Mutating a minibinder against a Rhodobium lectin domain

The target is a calcium-mediated lectin domain-containing protein from Rhodobium: MASKTILLQSIPKNWYMAWNINTQAAFNICVTLKDDSKTYVDNQCNASQSFMPPLSTGYQQVVGSNMQLQITIASSDTIKTVLQPYSVPSDTGAIIGQGYNLLLEDSNDDDYNDLYASIIAWKASG

The starting design is a helical minibinder of 65 residues: SFSPEEIARIQQKLQQMDLEEQKAYLKKLLKENGGDKEAVKAALKKAMPNNPDILIKEFDAITDD

The predicted pose of the binder on its target:
């Protein structure tokens, strides 16, 4: 069993968070997305080698602090991730969006496409 | 005693890491700064303007290897 926890520290409370999580792996990959107050993705799993449909997609206001992403693969000994944080500035330099792109390798090959996660938050509701 | 430039570098590194990588990085940073927990903690608080609590708790728990 391998697991990883990623603290999504740049995701502010009360902002609005959108996420899209896809997997394409023979291993069963389970994902939790939560903060201190609410679980947004509750240990949802997928073992399909088809990238579509996503494991989870959604849009919610961030209720708590300390947003985190947890990934568990029971049948693997290791998980390798590449995490790319980003910010979206306005024309005056104020940060209006905060986000992450994540690619994951379940350690059986080196293509880093076994999971893709895209997460972004912004201040105002749509 | 960390400069703004050093704090920015710490923030950039932490943002790209999972929790276990962050813990290892903090142990290294502490050693490189003579074991000065309070100085490193102050720099971490400045480097994490949002959601510092979990990592600060993990840092406070760092003990001898």
């Amino acid at each position: 069993m391998a697991s990883k926890t990623i603290l999504l520290q740049s995701i502010p409370k009360n902002w609005y968070m959108a996420w899209n999580i896809n997997t394409q792996a023979a291993f069963n990959i389970c994902v939790t997305l939560k903060d201190d107050s609410k679980t947004y993705v509750d240990n949802q799993c997928n073992a399909s080698q088809s990238f579509m449909p996503p494991l989870s997609t959604g849009y919610q206001q961030v209720v708590g602090s300390n947003m985190q992403l947890q990934i568990t693969i029971a049948s693997s000994d290791t998980i390798k991730t590449v995490l790319q944080p980003y910010s979206v500035p306005s024309d005056t330099g104020a940060i209006i969006g905060q986000g992450y792109n994540l690619l994951l390798e379940d350690s059986n090959d080196d293509d880093y496409n076994d999971l893709y996660a895209s997460i972004i938050a912004w201040k105002a509701s749509g | 005693s960390f400069s703004p430039e050093e704090i920015a570098r710490i923030q950039q590194k932490l943002q790209q890491m999972d929790l276990e990588e962050q813990k290892a990085y903090l142990k290294k940073l502490l050693k490189e700064n003579g074991g000065d927990k309070e100085a490193v903690k102050a720099a971490l608080k400045k480097a994490m303007p949002n959601n510092p609590d979990i990592l600060i708790k993990e840092f406070d728990a760092i003990t001898d290897d």

The site combines strand and loop. The target's strands present Lys4, Thr5, Leu7 and Pro85, while its loops offer hydrogen-bonding groups at Gln9, Ile11 and Asn66. All structures and binding changes here are computed predictions, not experimental observations. Each mutant is made from and compared with the template, meaning the best binder so far.

Carrying N51F, the binder is predicted to interact far more weakly than the starting template. Its loop residue Asn51 hydrogen-bonds to the backbone of target Gln9, Ile11 and Asn66. A phenyl ring cannot make those bonds, which may be why the mutant has no reliable placement.

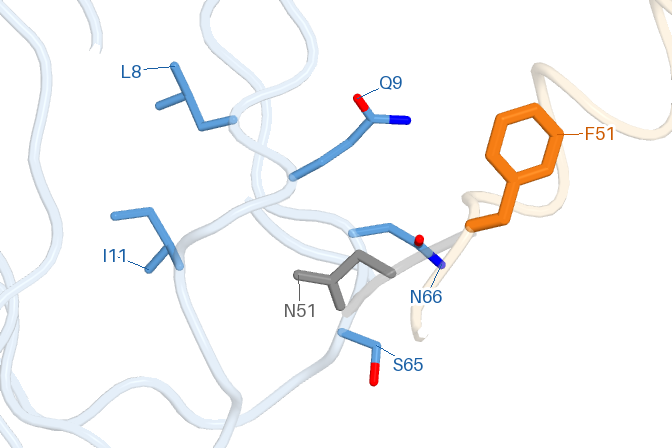
N51F laid onto the template's pose, with the old side chain gray, the new one orange, and target Leu8, Gln9, Ile11, Ser65 and Asn66 blue. Only one of the repeated predictions is pictured each time, with dashes for its possible hydrogen bonds; the text counts only contacts that most of the models share.

For D18E, the computed result is much weaker binding. Binder Asp18, also in a loop, forms a salt bridge with target Lys4. Glutamate keeps the charge, yet the docking becomes uncertain, suggesting that an extra methylene spoils the local geometry.

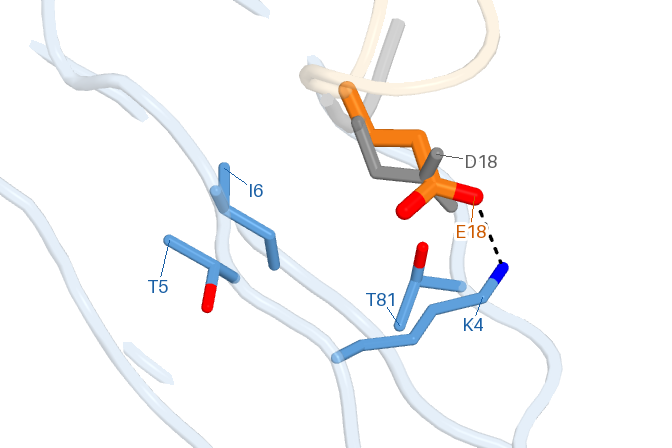
D18E beside target Lys4, Thr5, Ile6 and Thr81.

For the M17F mutant, binding probably deteriorates sharply. Binder Met17 only grazes target Leu83, so lost contact hardly explains why no clear binding mode survives. Perhaps the binder's loop cannot accommodate a rigid ring.

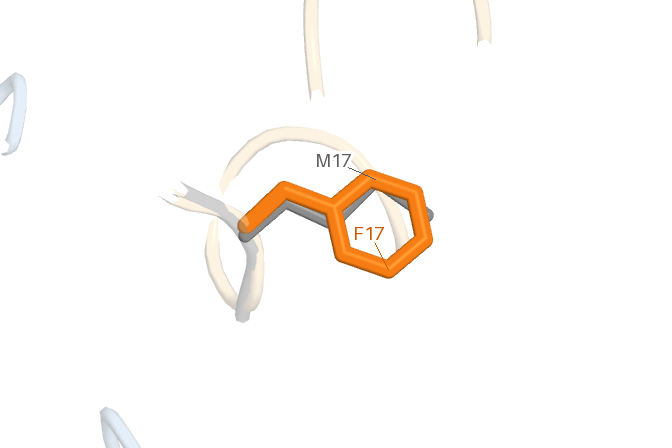
M17F, with no target residue close enough to draw.

If L55N is engineered into the binder, the target is expected to find it a far looser partner. Leu55, on the binder's fourth helix, just brushes target Gln9, yet the asparagine mutant cannot be placed with confidence. The leucine may supply hydrophobic packing that holds this helix in position.

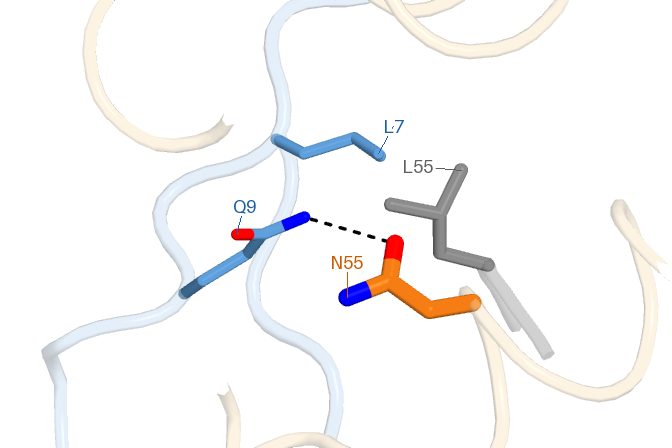
L55N near target Leu7 and Gln9.

Introducing Q16E greatly decreases predicted affinity. Gln16, on the binder's first helix, rests against target Pro85, and with glutamate the complex is poorly defined. The mutation adds charge with little change in shape, but that contact alone does not explain the loss.

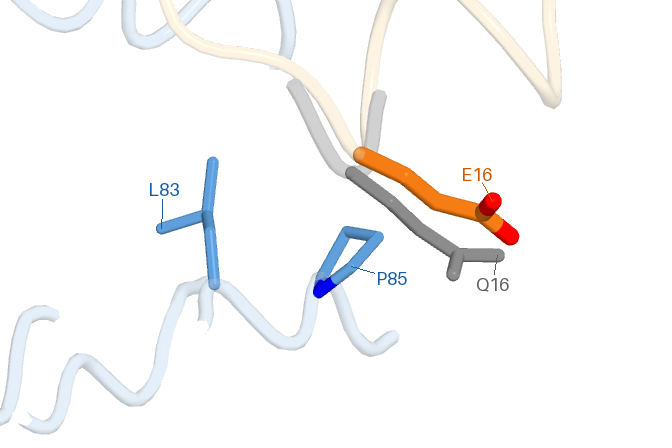
Q16E with target Leu83 and Pro85.

The Q16D mutant's modelled binding falls far short of the template's. Aspartate puts a shorter, charged side chain where the glutamine meets target Pro85, and again no dependable pose emerges. The starting design thus tolerates neither acid here.

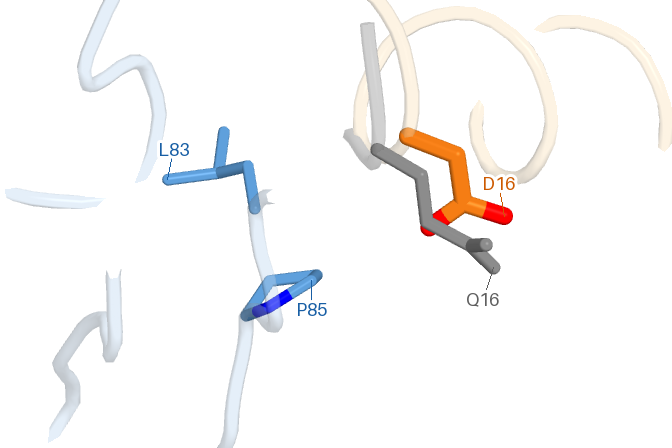
Q16D with target Leu83 and Pro85.

Carrying L55E, the binder forms a much weaker predicted interaction. Leucine's glancing contact with target Gln9 gives way to an unresolved interface. Both a neutral amide and an acid fare badly here, consistent with a need for hydrophobic character.

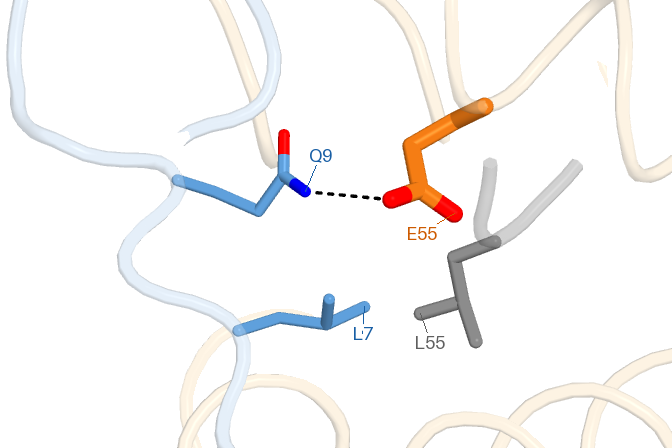
L55E near target Leu7 and Gln9.

Computed binding for D18Y is far weaker. Tyrosine removes the charge that pairs with target Lys4 and adds a bulky ring, leaving the binder's position in doubt. Taken with D18E, this suggests that the position suits a short acid specifically.

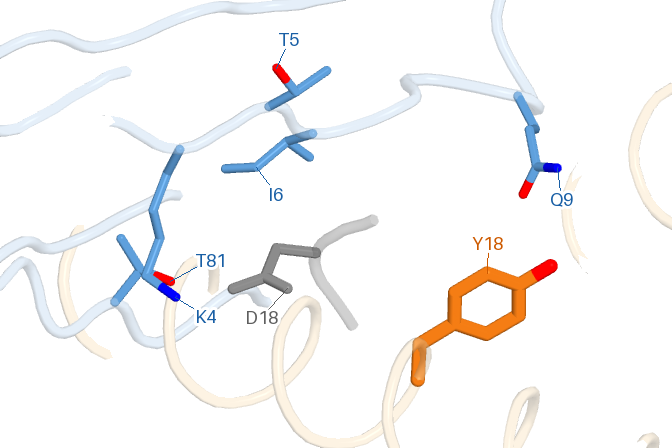
D18Y laid onto the template's pose, with target Lys4, Thr5, Ile6, Gln9 and Thr81.

For the Q15L mutant, predicted binding improves. Both side chains reach from the binder's first helix to target Pro85. Leucine may suit the nonpolar proline ring in this version of the binder, though no new contact accounts for the gain. The Q15L mutant becomes the template.

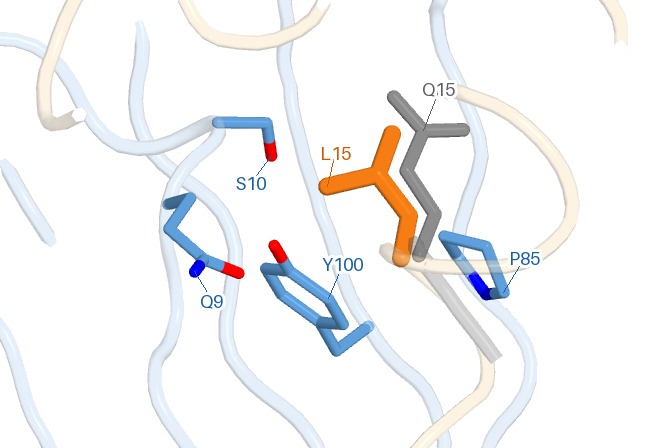
Q15L among target Gln9, Ser10, Pro85 and Tyr100.

With L19E engineered in, the binder is expected to be a much looser partner. Leu19, on its second helix, makes a main-chain hydrogen bond with the backbone of target Thr5 and lies against Thr5 and Leu7. Glutamate could in principle keep that bond, but no convincing complex forms, possibly because a carboxylate is costly to bury against Leu7.

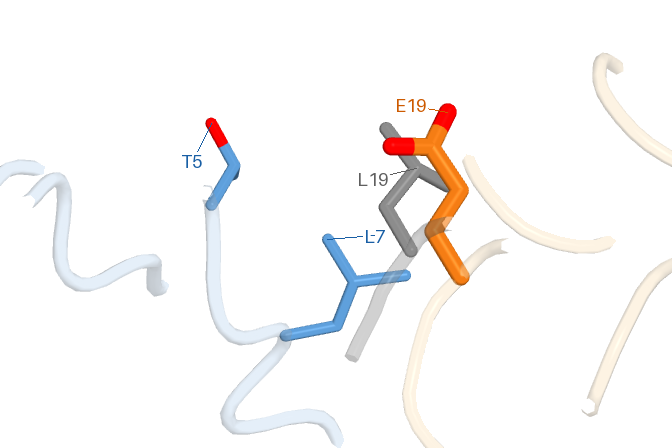
L19E beside target Thr5 and Leu7.

Introducing Q16E, now alongside Leu15, leaves predicted affinity about unchanged. Glutamate contacts target Pro85 just as glutamine does. The same mutation is very damaging in the starting design, so its effect apparently depends on the neighbouring binder residue. It is not kept.

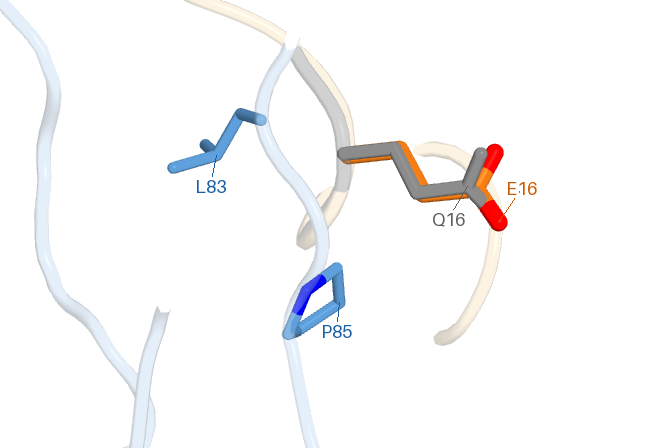
Q16E in the Leu15 binder, with target Leu83 and Pro85.

The Q16S mutant's modelled binding roughly parallels the template's. Serine still meets target Pro85, and binder Leu15 picks up a contact with target Gln9, without net benefit. Glutamine's length seems dispensable in this background, but the template stays as it is.

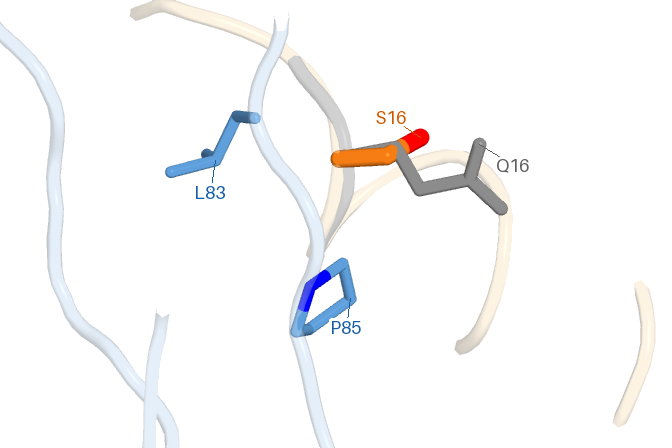
Q16S with target Leu83 and Pro85.

Carrying Q22K, the binder is predicted to hold the target far more weakly. Gln22, on the binder's second helix, hydrogen-bonds to target Gln9, whereas the lysine mutant finds no settled orientation. An amide both donates and accepts hydrogen bonds, so a longer, charged side chain that only donates is plausibly a poor substitute.

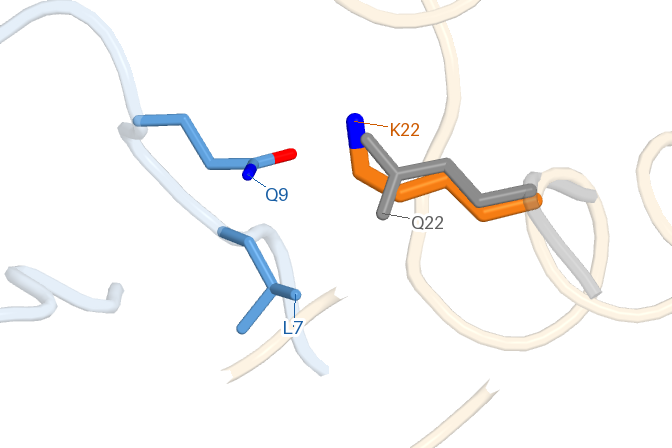
Q22K near target Leu7 and Gln9.

For M48F, the computed result is tighter binding. This binder loop residue leans on target Gln9 both before and after. The flat ring may give the glutamine a broader, less mobile surface than methionine does. Phe48 joins Leu15 in the template.

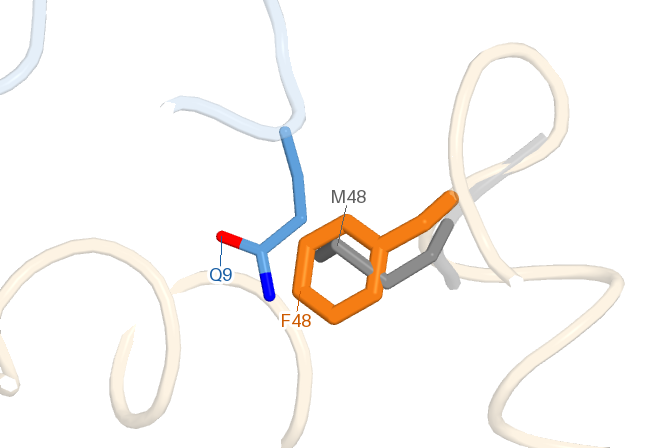
M48F beside target Gln9.

For the mutant combining L15F, L19F and D53Y, binding probably deteriorates greatly. In the template, Leu15 touches target Pro85, Leu19 engages target Thr5 and Leu7, and Asp53 on the fourth helix skims target Asn66. The mutant has no trustworthy pose. Three larger aromatic side chains may crowd the interface, but none can be blamed individually.

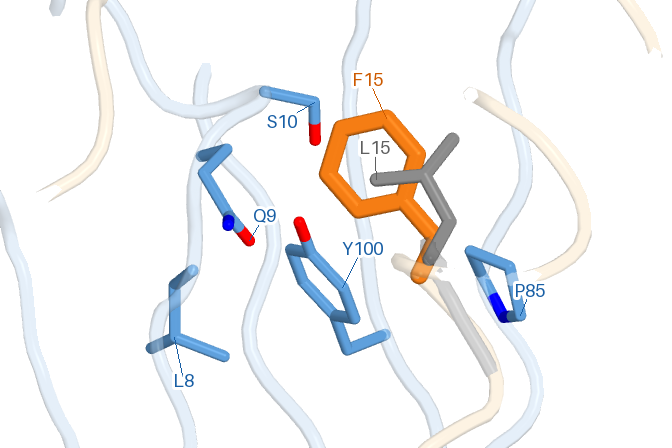
L15F laid onto the template's pose, with target Leu8, Gln9, Ser10, Pro85 and Tyr100.

If Q16L, F48N and N50Y are engineered in together, the target is expected to find the binder a far looser partner. Leu16 and Asn48 retain the contacts with target Pro85 and Gln9, respectively, and loop residue Tyr50 settles against target Pro12, which Asn50 scarcely reaches. Binder Asn51 even gains a backbone hydrogen bond to target Gln9, and binder Leu55 a contact with target Leu7. These contacts do not explain the loss. Removing the Phe48 ring is a reasonable suspect, but it is not tested alone here.

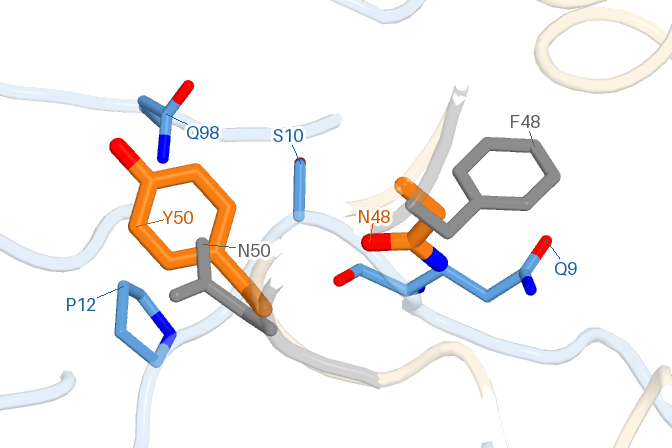
N50Y and F48N with target Gln9, Ser10, Pro12 and Gln98.

Introducing E20D, V40I and F59L together increases predicted affinity. They lie on the binder's second, third and fourth helices, and none has a persistent target contact before or after. Binder Leu55, however, now sits against target Leu7. A small repacking of the helices may be responsible, although the same contact appears in the previous mutant and so cannot guarantee a gain. All three mutations enter the template and share the credit.

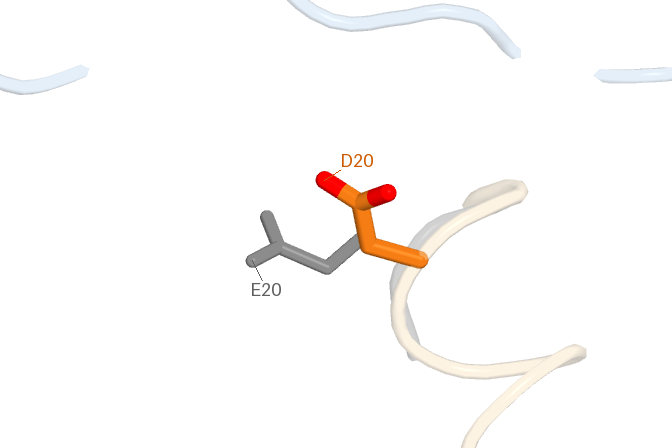
E20D, with no target residue close enough to draw.

The L15Q mutant's modelled binding outperforms the template's. Binder Leu15 by now touches both target Pro85 and Tyr100, while the restored glutamine keeps only Pro85, so the contacts offer no obvious reason. Leucine is favored in the starting design and glutamine here, which suggests that the intervening mutations change what this position needs. The reversion is kept.

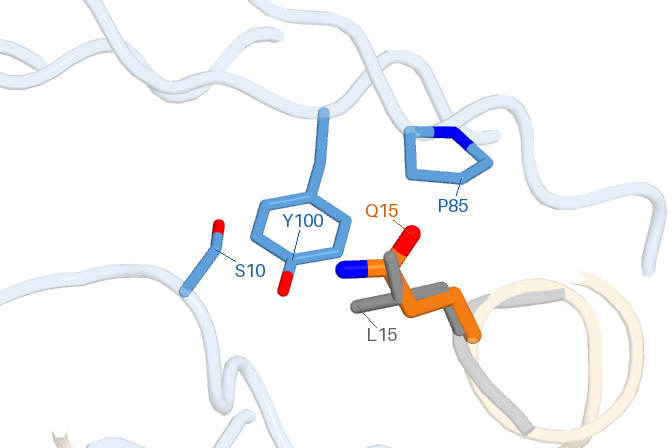
L15Q with target Ser10, Pro85 and Tyr100.

The best design overall carries E20D, V40I, M48F and F59L. It has a confidently modelled interface and is predicted to bind far better than the start. Its sequence is: SFSPEEIARIQQKLQQMDLDEQKAYLKKLLKENGGDKEAIKAALKKAFPNNPDILIKELDAITDD

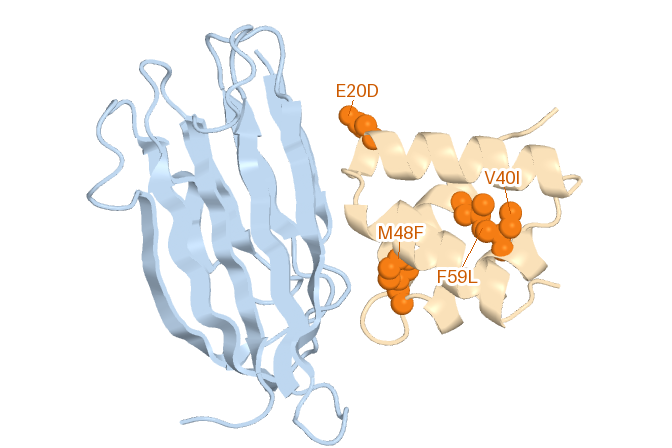
The whole final complex, with the target pale blue, the binder pale orange, and the side chains changed by E20D, V40I, M48F and F59L as orange spheres.

Against this target, the predictions favor closely fitted polar contacts with hydrophobic support. At the target's loops, they favor a small amide at binder position 51 to bond with the backbone of Gln9, Ile11 and Asn66. Target Gln9 is further held by a hydrogen bond from binder Gln22 and by the ring of Phe48, while binder Asn50 rests on target Pro12. Along the strand, they favor the binder's short Asp18 opposite target Lys4, and its aliphatic Leu19, Ile54 and Leu55 around target Leu7, with the Leu19 backbone bonded to target Thr5.

Binder positions 15 and 16 cover target Pro85. Glutamine serves at both in the best design, but their preferences shift with the rest of the binder, so they are worth revisiting after other changes. Away from the contacts, binder Asp20, Ile40 and Leu59 are favored as a set. The predictions argue against aromatic rings at binder positions 17, 18 and 51, a longer acid at 18, glutamate at 19, lysine at 22, and polar side chains at 55.